# Designing a minibinder against a thioredoxin domain-containing protein

The starting design is an 89-residue minibinder that rests two helices and their connecting loop against a thioredoxin domain-containing protein from Chlorobiales.

Target sequence: MLKIGDVAPEFELDSTDGTKVKLSDFRGKKNVLLSFYPLDFTPVCTAQNCSYSQDLSGFEQYDTVVLPISADSKFAHAAFREKYAMTHHLLSDLHRSAIKSYDVLFEPLNVSKRAYFLIGKDGLLKWMHIENELKDSRTNEELLNAVKSHVN

Starting design: MSRRKRRIFERMMRYMEDRRDELSELFGGADPYMRYRILEQLFENILDAVIEELEEEEDDEEDLEEEIEEIREENRGEFIKFMFKALDQ

The two are predicted to dock like this:
Amino acid sequence: MLKIGDVAPEFELDSTDGTKVKLSDFRGKKNVLLSFYPLDFTPVCTAQNCSYSQDLSGFEQYDTVVLPISADSKFAHAAFREKYAMTHHLLSDLHRSAIKSYDVLFEPLNVSKRAYFLIGKDGLLKWMHIENELKDSRTNEELLNAVKSHVN
Amino acid sequence: MSRRKRRIFERMMRYMEDRRDELSELFGGADPYMRYRILEQLFENILDAVIEELEEEEDDEEDLEEEIEEIREENRGEFIKFMFKALDQ
Repeated sequence: MLKIGDVAPEFELDSTDGTKVKLSDFRGKKNVLLSFYPLDFTPVCTAQNCSYSQDLSGFEQYDTVVLPISADSKFAHAAFREKYAMTHHLLSDLHRSAIKSYDVLFEPLNVSKRAYFLIGKDGLLKWMHIENELKDSRTNEELLNAVKSHVN
Repeated sequence: MSRRKRRIFERMMRYMEDRRDELSELFGGADPYMRYRILEQLFENILDAVIEELEEEEDDEEDLEEEIEEIREENRGEFIKFMFKALDQ
């Protein structure tokens, strides 16, 4: 289990922007809020991702990029992003490598739990939260407060 | 349908039924479009899990890849419609 102050596990995942994104791409440049979620097109995941698109400037105020991650394929992500007109990109963890290294696998359905990891520019875990149930989520206000409180 | 394909299909149905409560949580409030998209994504998840189980249980040398692709191409729609009806409230 990860704890605050640990070096955040590295990943390299397909993005809806057509590139592969590594956590280390942001080292020294941006804080990263990883937003793990269960499955594209589900109502809670849809509402959450749409809210990120509407509030990206709030996260940018704290030099923070939001990276939503699920085990859906990059093609599912592309359709999901297009259907709901999202303005941010989604990361595909098809093989659950990041989901497993962050210890957020929901084993019964082989999908991610809903969870958040705030990683500083130094690559260290600053804050985290894992929801108890798939239907639970945090609001953008709650996430922005966590970012404000834990990065400078 | 081959004996192996039927076994895969039956295990997928059982996998879904054993996890009905968890699946229903994902669908809460979903409109028909969302429900079909969710089932399309879950179809692959469930198929992968069943294949992994069969590979552990059988030292079978036969190539599963061809039958898996056939299930994806020929049986996906039937299975998704079954899943959709089974999860209907």

The binder's first helix runs past target Phe106, Pro108 and Leu109 toward Leu134. Its second helix covers target Leu39, Phe41, Thr42 and Pro43 and forms hydrogen bonds to target Asp72 and Arg96. All structures here are predicted, and every verdict on binding is computed from them rather than measured. Each step mutates the baseline, the best design so far.

## Step 1: Y33F

Binder Tyr33, in the second helix, lies against target Phe41 and Lys83. Phenylalanine keeps the ring and removes the hydroxyl.

The variant ranks far worse and is dropped. It cannot be placed reliably on the target, so there are no contacts to explain why so small a change costs so much here.

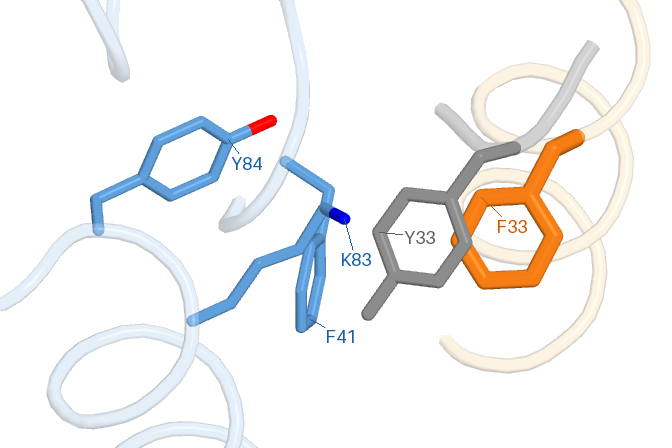
Y33F, with the old side chain in gray, the new one in orange, and target Phe41, Lys83 and Tyr84 in blue. These views use one predicted model apiece and draw its polar contacts as dashes; some don't hold up in repeat predictions, and the text doesn't count them.

## Step 2: M34V+R37A

Two side chains of the second helix are shortened: Met34, which touches target Pro43 and Thr46, and Arg37, which leans on target Phe41.

The pair is predicted to be very harmful, and the baseline stands. No dependable binding arrangement emerges. Reduced cover over the target's nonpolar patch may be responsible, but neither mutation can be blamed individually.

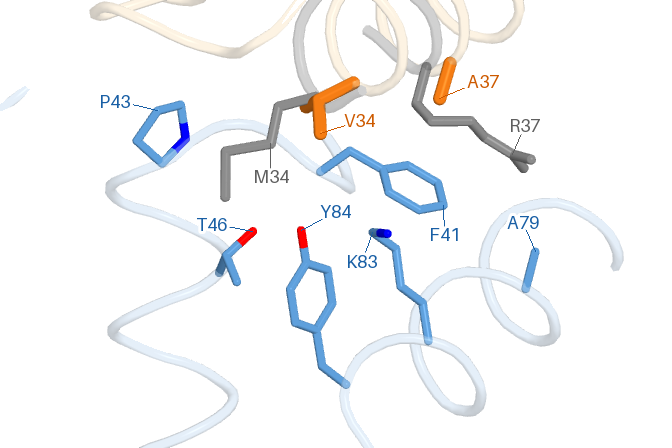
M34V+R37A near target Phe41, Pro43, Thr46 and Tyr84.

## Step 3: E25W+R37L

Binder Glu25, in the first helix, touches target Leu134 and hydrogen-bonds to its backbone, close to the like charge of target Glu133. It becomes tryptophan, while binder Arg37, beside target Phe41, becomes leucine.

This design comes out far behind in the prediction and is discarded. Its position on the target is uncertain, leaving the cause open, though nonpolar neighbors are evidently no guarantee that hydrophobic replacements will suit.

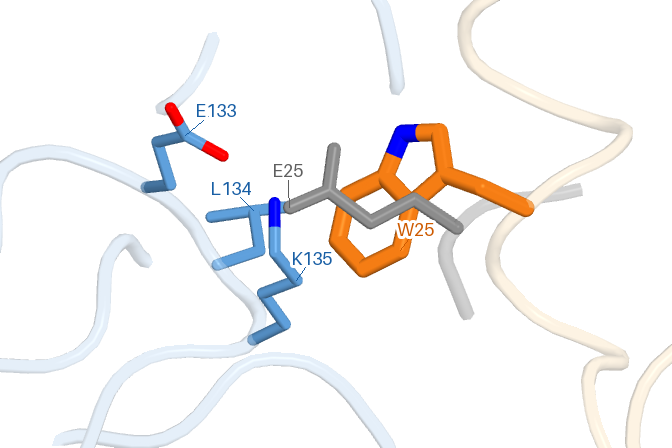
E25W beside target Glu133, Leu134 and Lys135.

## Step 4: Y15R+E25D

In the first helix, Tyr15 hydrogen-bonds to the backbone of target Pro108 and is exchanged for arginine. Binder Glu25, next to target Glu133 and Leu134, keeps its charge but loses a methylene group.

Predicted binding is improved, and both mutations enter the baseline. Arg15 hydrogen-bonds to the backbone of target Glu107 and Pro108 and forms a salt bridge with Glu107. Asp25 remains near Glu133 but now pairs with target Lys135. Better charge matching is the likely reason, although the two contributions cannot be separated.

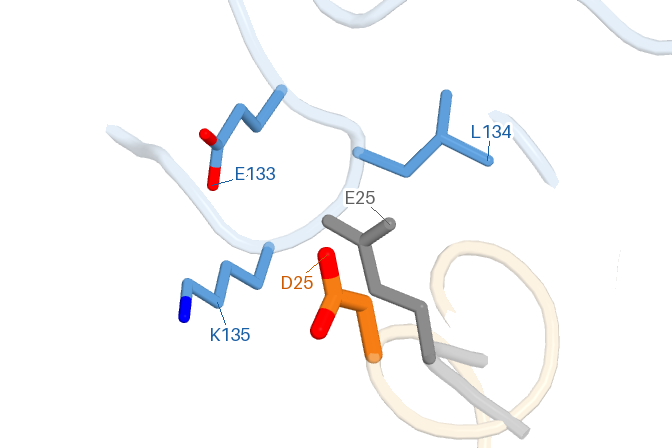
E25D with target Glu133, Leu134 and Lys135.

## Step 5: E22R

Binder Glu22 lies against target Phe106 and Leu134. Arginine lengthens this first-helix side chain and reverses its charge.

The mutation is predicted to diminish binding sharply and is not kept. Arg22 gains a salt bridge with target Glu133, but the one between binder Asp25 and target Lys135 disappears, as do position 22's nonpolar contacts. The new ion pair apparently cannot repay those losses.

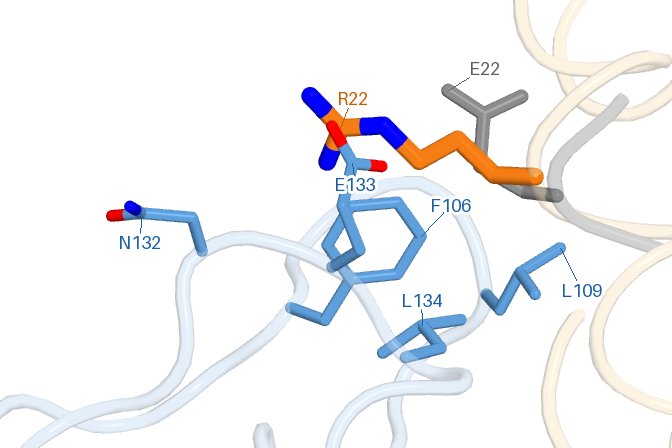
E22R among target Phe106, Leu109, Glu133 and Leu134.

## Step 6: I46L

Binder Ile46, in the second helix, touches target Leu109. Leucine is the same size but branches one carbon farther from the backbone.

The variant comes out ahead in the prediction and becomes the baseline. Leu46 touches the same target residue, so the contacts alone do not explain the gain. Leucine may fit more comfortably, or its greater preference for helices may help.

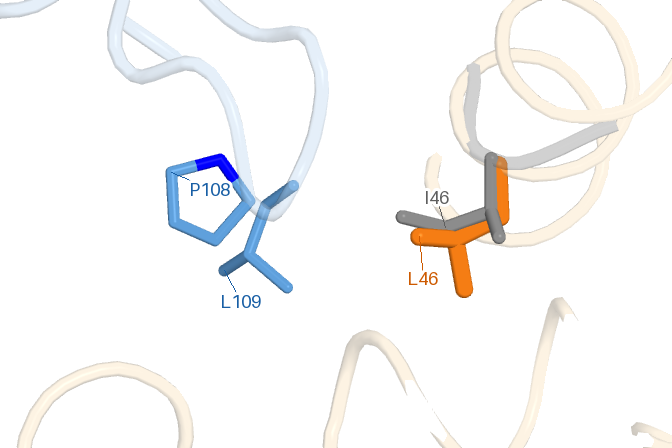
I46L next to target Pro108 and Leu109.

## Step 7: E22I+R37M

Nonpolar side chains replace binder Glu22, which contacts target Phe106 and Leu134, and binder Arg37, which contacts target Phe41.

The pair ranks worse and is set aside. Ile22 retains Phe106 but not Leu134, which binder Asp25 also leaves. Met37 still meets Phe41, and binder Gln41 gains contact with target Ala76. Looser contact around Leu134 could explain the decline, although the change at 37 may share in it.

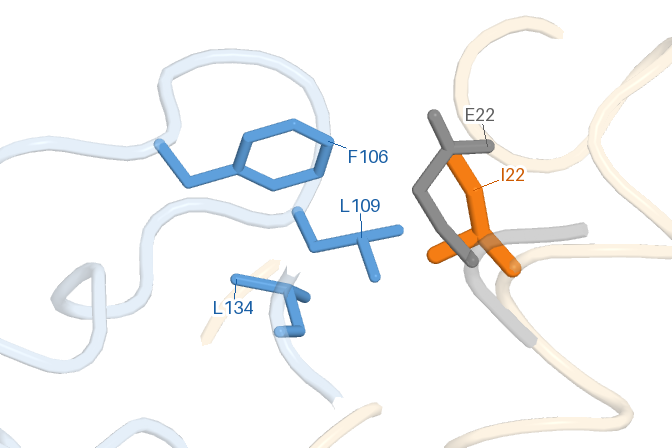
E22I with target Phe106, Leu109 and Leu134.

## Step 8: R19P+I38V

Binder Arg19, lying along target Phe106 and Pro108, becomes proline. Binder Ile38, against target Phe41 and Thr42, is trimmed to valine.

Predicted binding is reduced, so neither mutation is carried forward. Both positions keep their partners, and Pro19 adds target Leu109, but other contacts shift: binder Tyr33 leaves Phe41, and binder Met34 moves from target Pro43 to Phe41 and Lys83. Proline lacks the amide hydrogen that helical bonding needs and may strain the first helix, while the smaller valine could let the second settle differently.

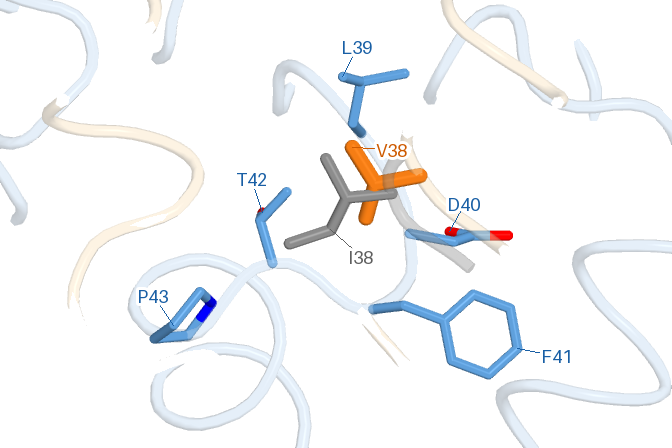
I38V facing target Leu39, Phe41, Thr42 and Pro43.

## Step 9: R15N+D48E

Asparagine replaces binder Arg15, which engages the charge of target Glu107 and the backbone of Glu107 and Pro108. In the second helix, glutamate replaces Asp48, the salt-bridge partner of target Arg96.

The prediction puts this variant far behind, and the baseline holds. Asn15 only grazes Pro108, and Glu48 hardly meets target Arg96 or Asn110. Both salt bridges are gone. Asparagine is short and neutral, and glutamate probably puts its charge in a less useful place; either loss could dominate.

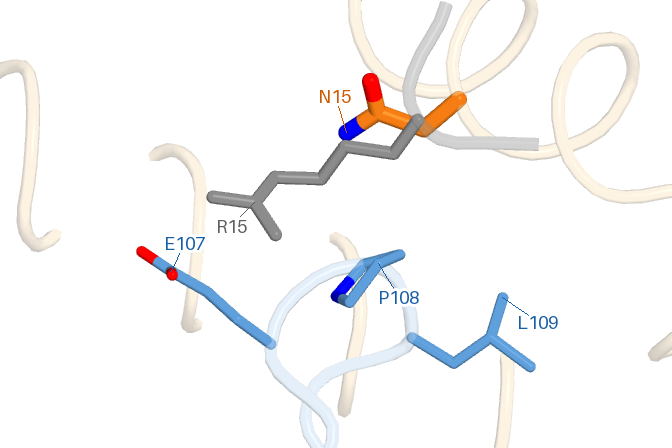
R15N near target Glu107, Pro108 and Leu109.

## Step 10: M34D

In the baseline, binder Met34 touches target Pro43, Thr46 and Tyr84. Aspartate puts a short, charged group in place of this flexible nonpolar chain.

Predicted binding is essentially unchanged, and the mutation is not adopted. Asp34 contacts target Phe41, hydrogen-bonds to Tyr84 and forms a salt bridge with target Lys83, as does binder Asp31. Elsewhere, the losses include the bridge from binder Asp48 to target Arg96. Gains and losses seem to cancel.

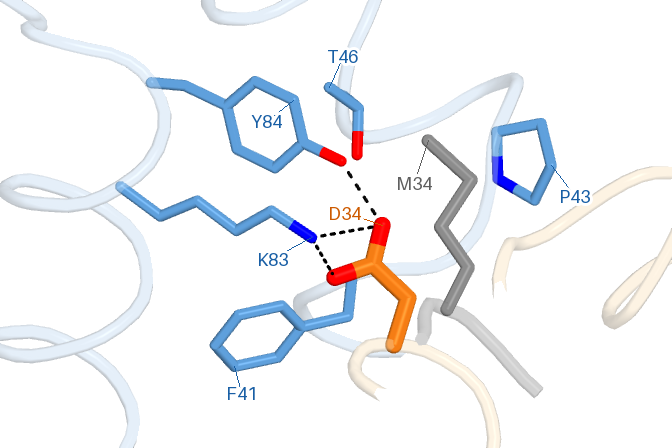
M34D among target Phe41, Pro43, Thr46, Lys83 and Tyr84.

## Step 11: D25W+A30F

Aromatic rings replace binder Asp25, which touches target Leu134 and Lys135, and Ala30 of the binder's loop, which rests on target Pro43.

The combination ranks far worse and is rejected. Trp25 spreads onto target Pro38 and Thr42, and Phe30 onto target Phe41 and Thr42. However, binder Glu22 loses target Phe106 and Leu134, and binder Leu26 also loses Leu134. The bulky rings plausibly make their own contacts by pushing neighbors out of place.

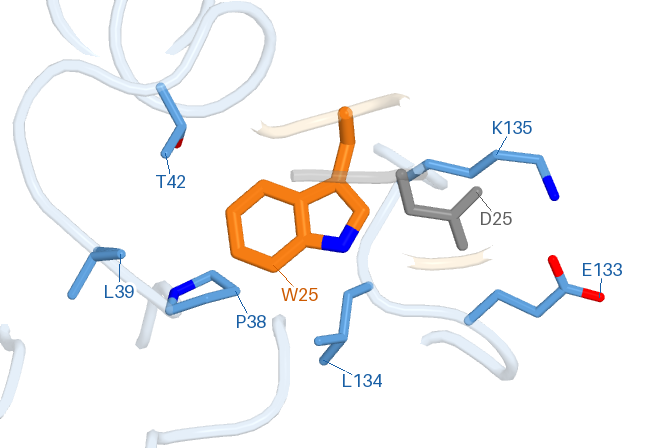
D25W near target Pro38, Thr42, Leu134 and Lys135.

## Step 12: M34D+N45A

Aspartate again replaces binder Met34, beside target Pro43, Thr46 and Tyr84. Alanine replaces binder Asn45, which hydrogen-bonds to target Arg96, touches target Asn110 and Val111, and shares a backbone hydrogen bond with Asn110.

Together they are predicted to boost binding, and both join the baseline. Asp34 and Asp31 make the same polar contacts as in step 10, while Ala45 keeps the backbone bond and contact with Asn110. This time the bridge from binder Asp48 to Arg96 survives.

Since M34D alone makes little difference, the comparison credits N45A, at least in the presence of Asp34. Alanine favors helices, and its small size may leave Arg96 freer to pair with Asp48.

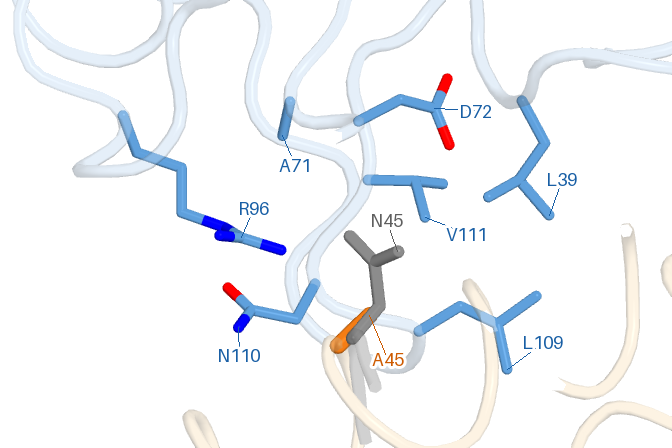
N45A with target Leu39, Arg96, Leu109, Asn110 and Val111.

## Step 13: L26V+A45P

Binder Leu26 sits among target Pro38, Thr42 and Leu134 and is shortened to valine. Binder Ala45, against target Asn110, becomes proline.

Predicted binding is greatly reduced, and the baseline is retained. Val26 no longer reaches Pro38, while Pro45 keeps Asn110 and adds target Val111. A gap at position 26, a proline distorting the second helix, or both could account for the drop.

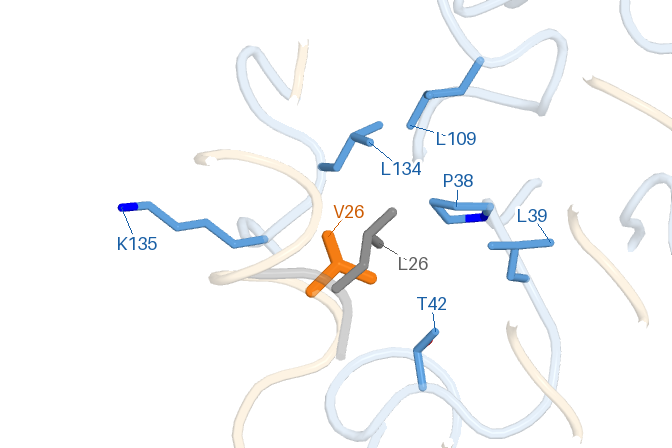
L26V among target Pro38, Thr42, Leu109 and Leu134.

## Step 14: D48S

Binder Asp48, paired with target Arg96, becomes serine, which is small and polar but uncharged.

The change is predicted to be harmful and is left out. Ser48 makes only glancing contact with target Arg96 and Asn110. With no other mutation present, the missing salt bridge is the likely cause.

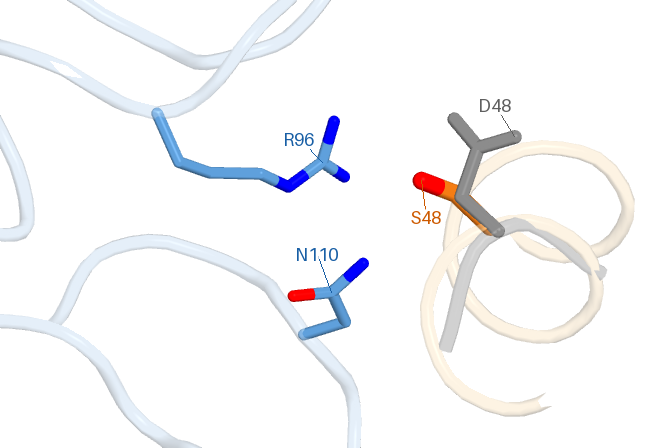
D48S beside target Arg96 and Asn110.

## Step 15: D48Q

The same partner of target Arg96, binder Asp48, now becomes glutamine, a longer, neutral side chain capable of hydrogen bonding.

This variant also ranks worse and is dropped. Gln48 merely brushes target Leu94, His95, Arg96 and Asn110. Together with serine, it suggests that this site needs a negative charge. The glutamate of step 9 hints that length matters too.

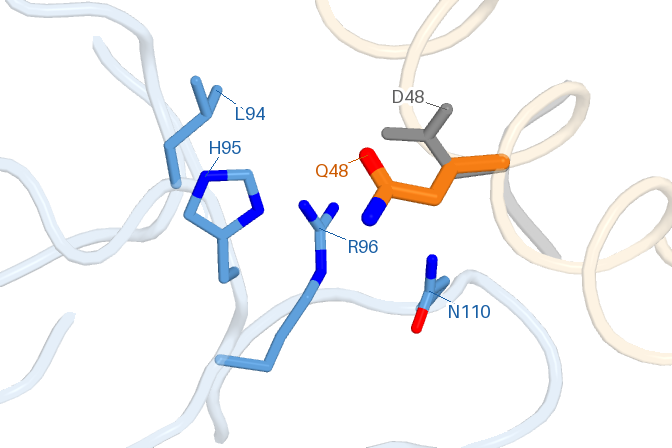
D48Q near target Leu94, His95, Arg96 and Asn110.

## Step 16: R19N+Y33F

Binder Arg19, now against target Phe106, Pro108 and Leu109, becomes asparagine. Binder Tyr33, touching target Phe41 and Lys83, again loses its hydroxyl.

The pair is predicted to be harmless but offers no clear gain, so the baseline stays. Asn19 keeps Pro108 and Leu109, Phe33 scarcely reaches Lys83, and binder Asp25 loses its bridge to target Lys135. The contrast with step 1 suggests that Y33F depends on context. Perhaps binder Asp31 and Asp34 now secure this region, though compensation by R19N cannot be excluded.

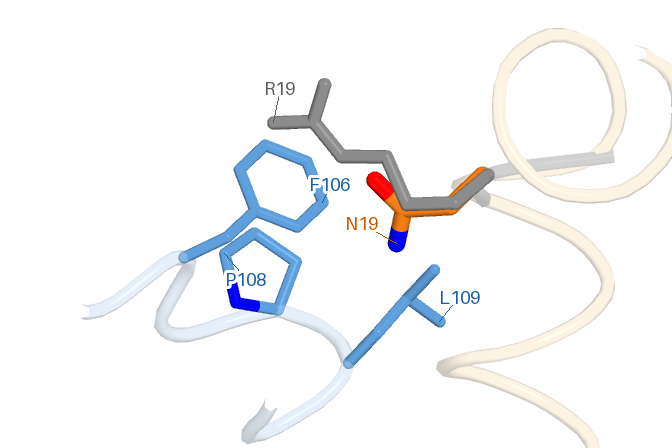
R19N with target Phe106, Pro108 and Leu109.

## The final design and what the target wants

The best design comes from step 12 and carries Y15R+E25D+M34D+N45A+I46L. It ranks far better than the start, and its interface is predicted with confidence.

Final design: MSRRKRRIFERMMRRMEDRRDELSDLFGGADPYDRYRILEQLFEALLDAVIEELEEEEDDEEDLEEEIEEIREENRGEFIKFMFKALDQ

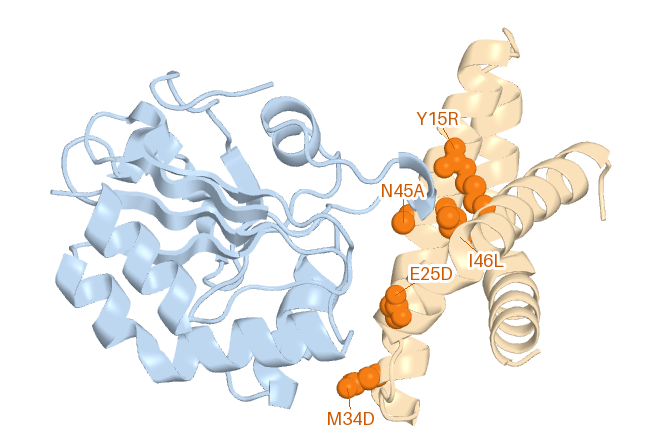
The final complex, with the target in pale blue, the binder in pale orange, and side chains that differ from the start as orange spheres.

The predictions favor a nonpolar center built from moderately sized side chains. Binder Leu23 and Leu46 meet target Leu109, Leu26 fits among target Pro38, Thr42 and Leu134, and Ile38 and Arg37 cover target Phe41. Alanine suits binder position 45, close against target Asn110, when position 34 is aspartate.

Around that center, they favor complementary charges of suitable reach: arginine at binder position 15 for target Glu107 and the adjacent backbone, and aspartates at 25 for target Lys135, at 31 and 34 for target Lys83, and at 48 for target Arg96. The evidence is most direct for position 48.

The predictions argue against neutral replacements at binder position 48 and arginine at 22. Bulky aromatics at 25 and 30, proline within either helix, shorter chains at 26 and 38, and replacements for Arg37 also appear unfavorable, although each is seen only alongside another mutation. In these models, a new contact is most useful when the existing ones can stay in place.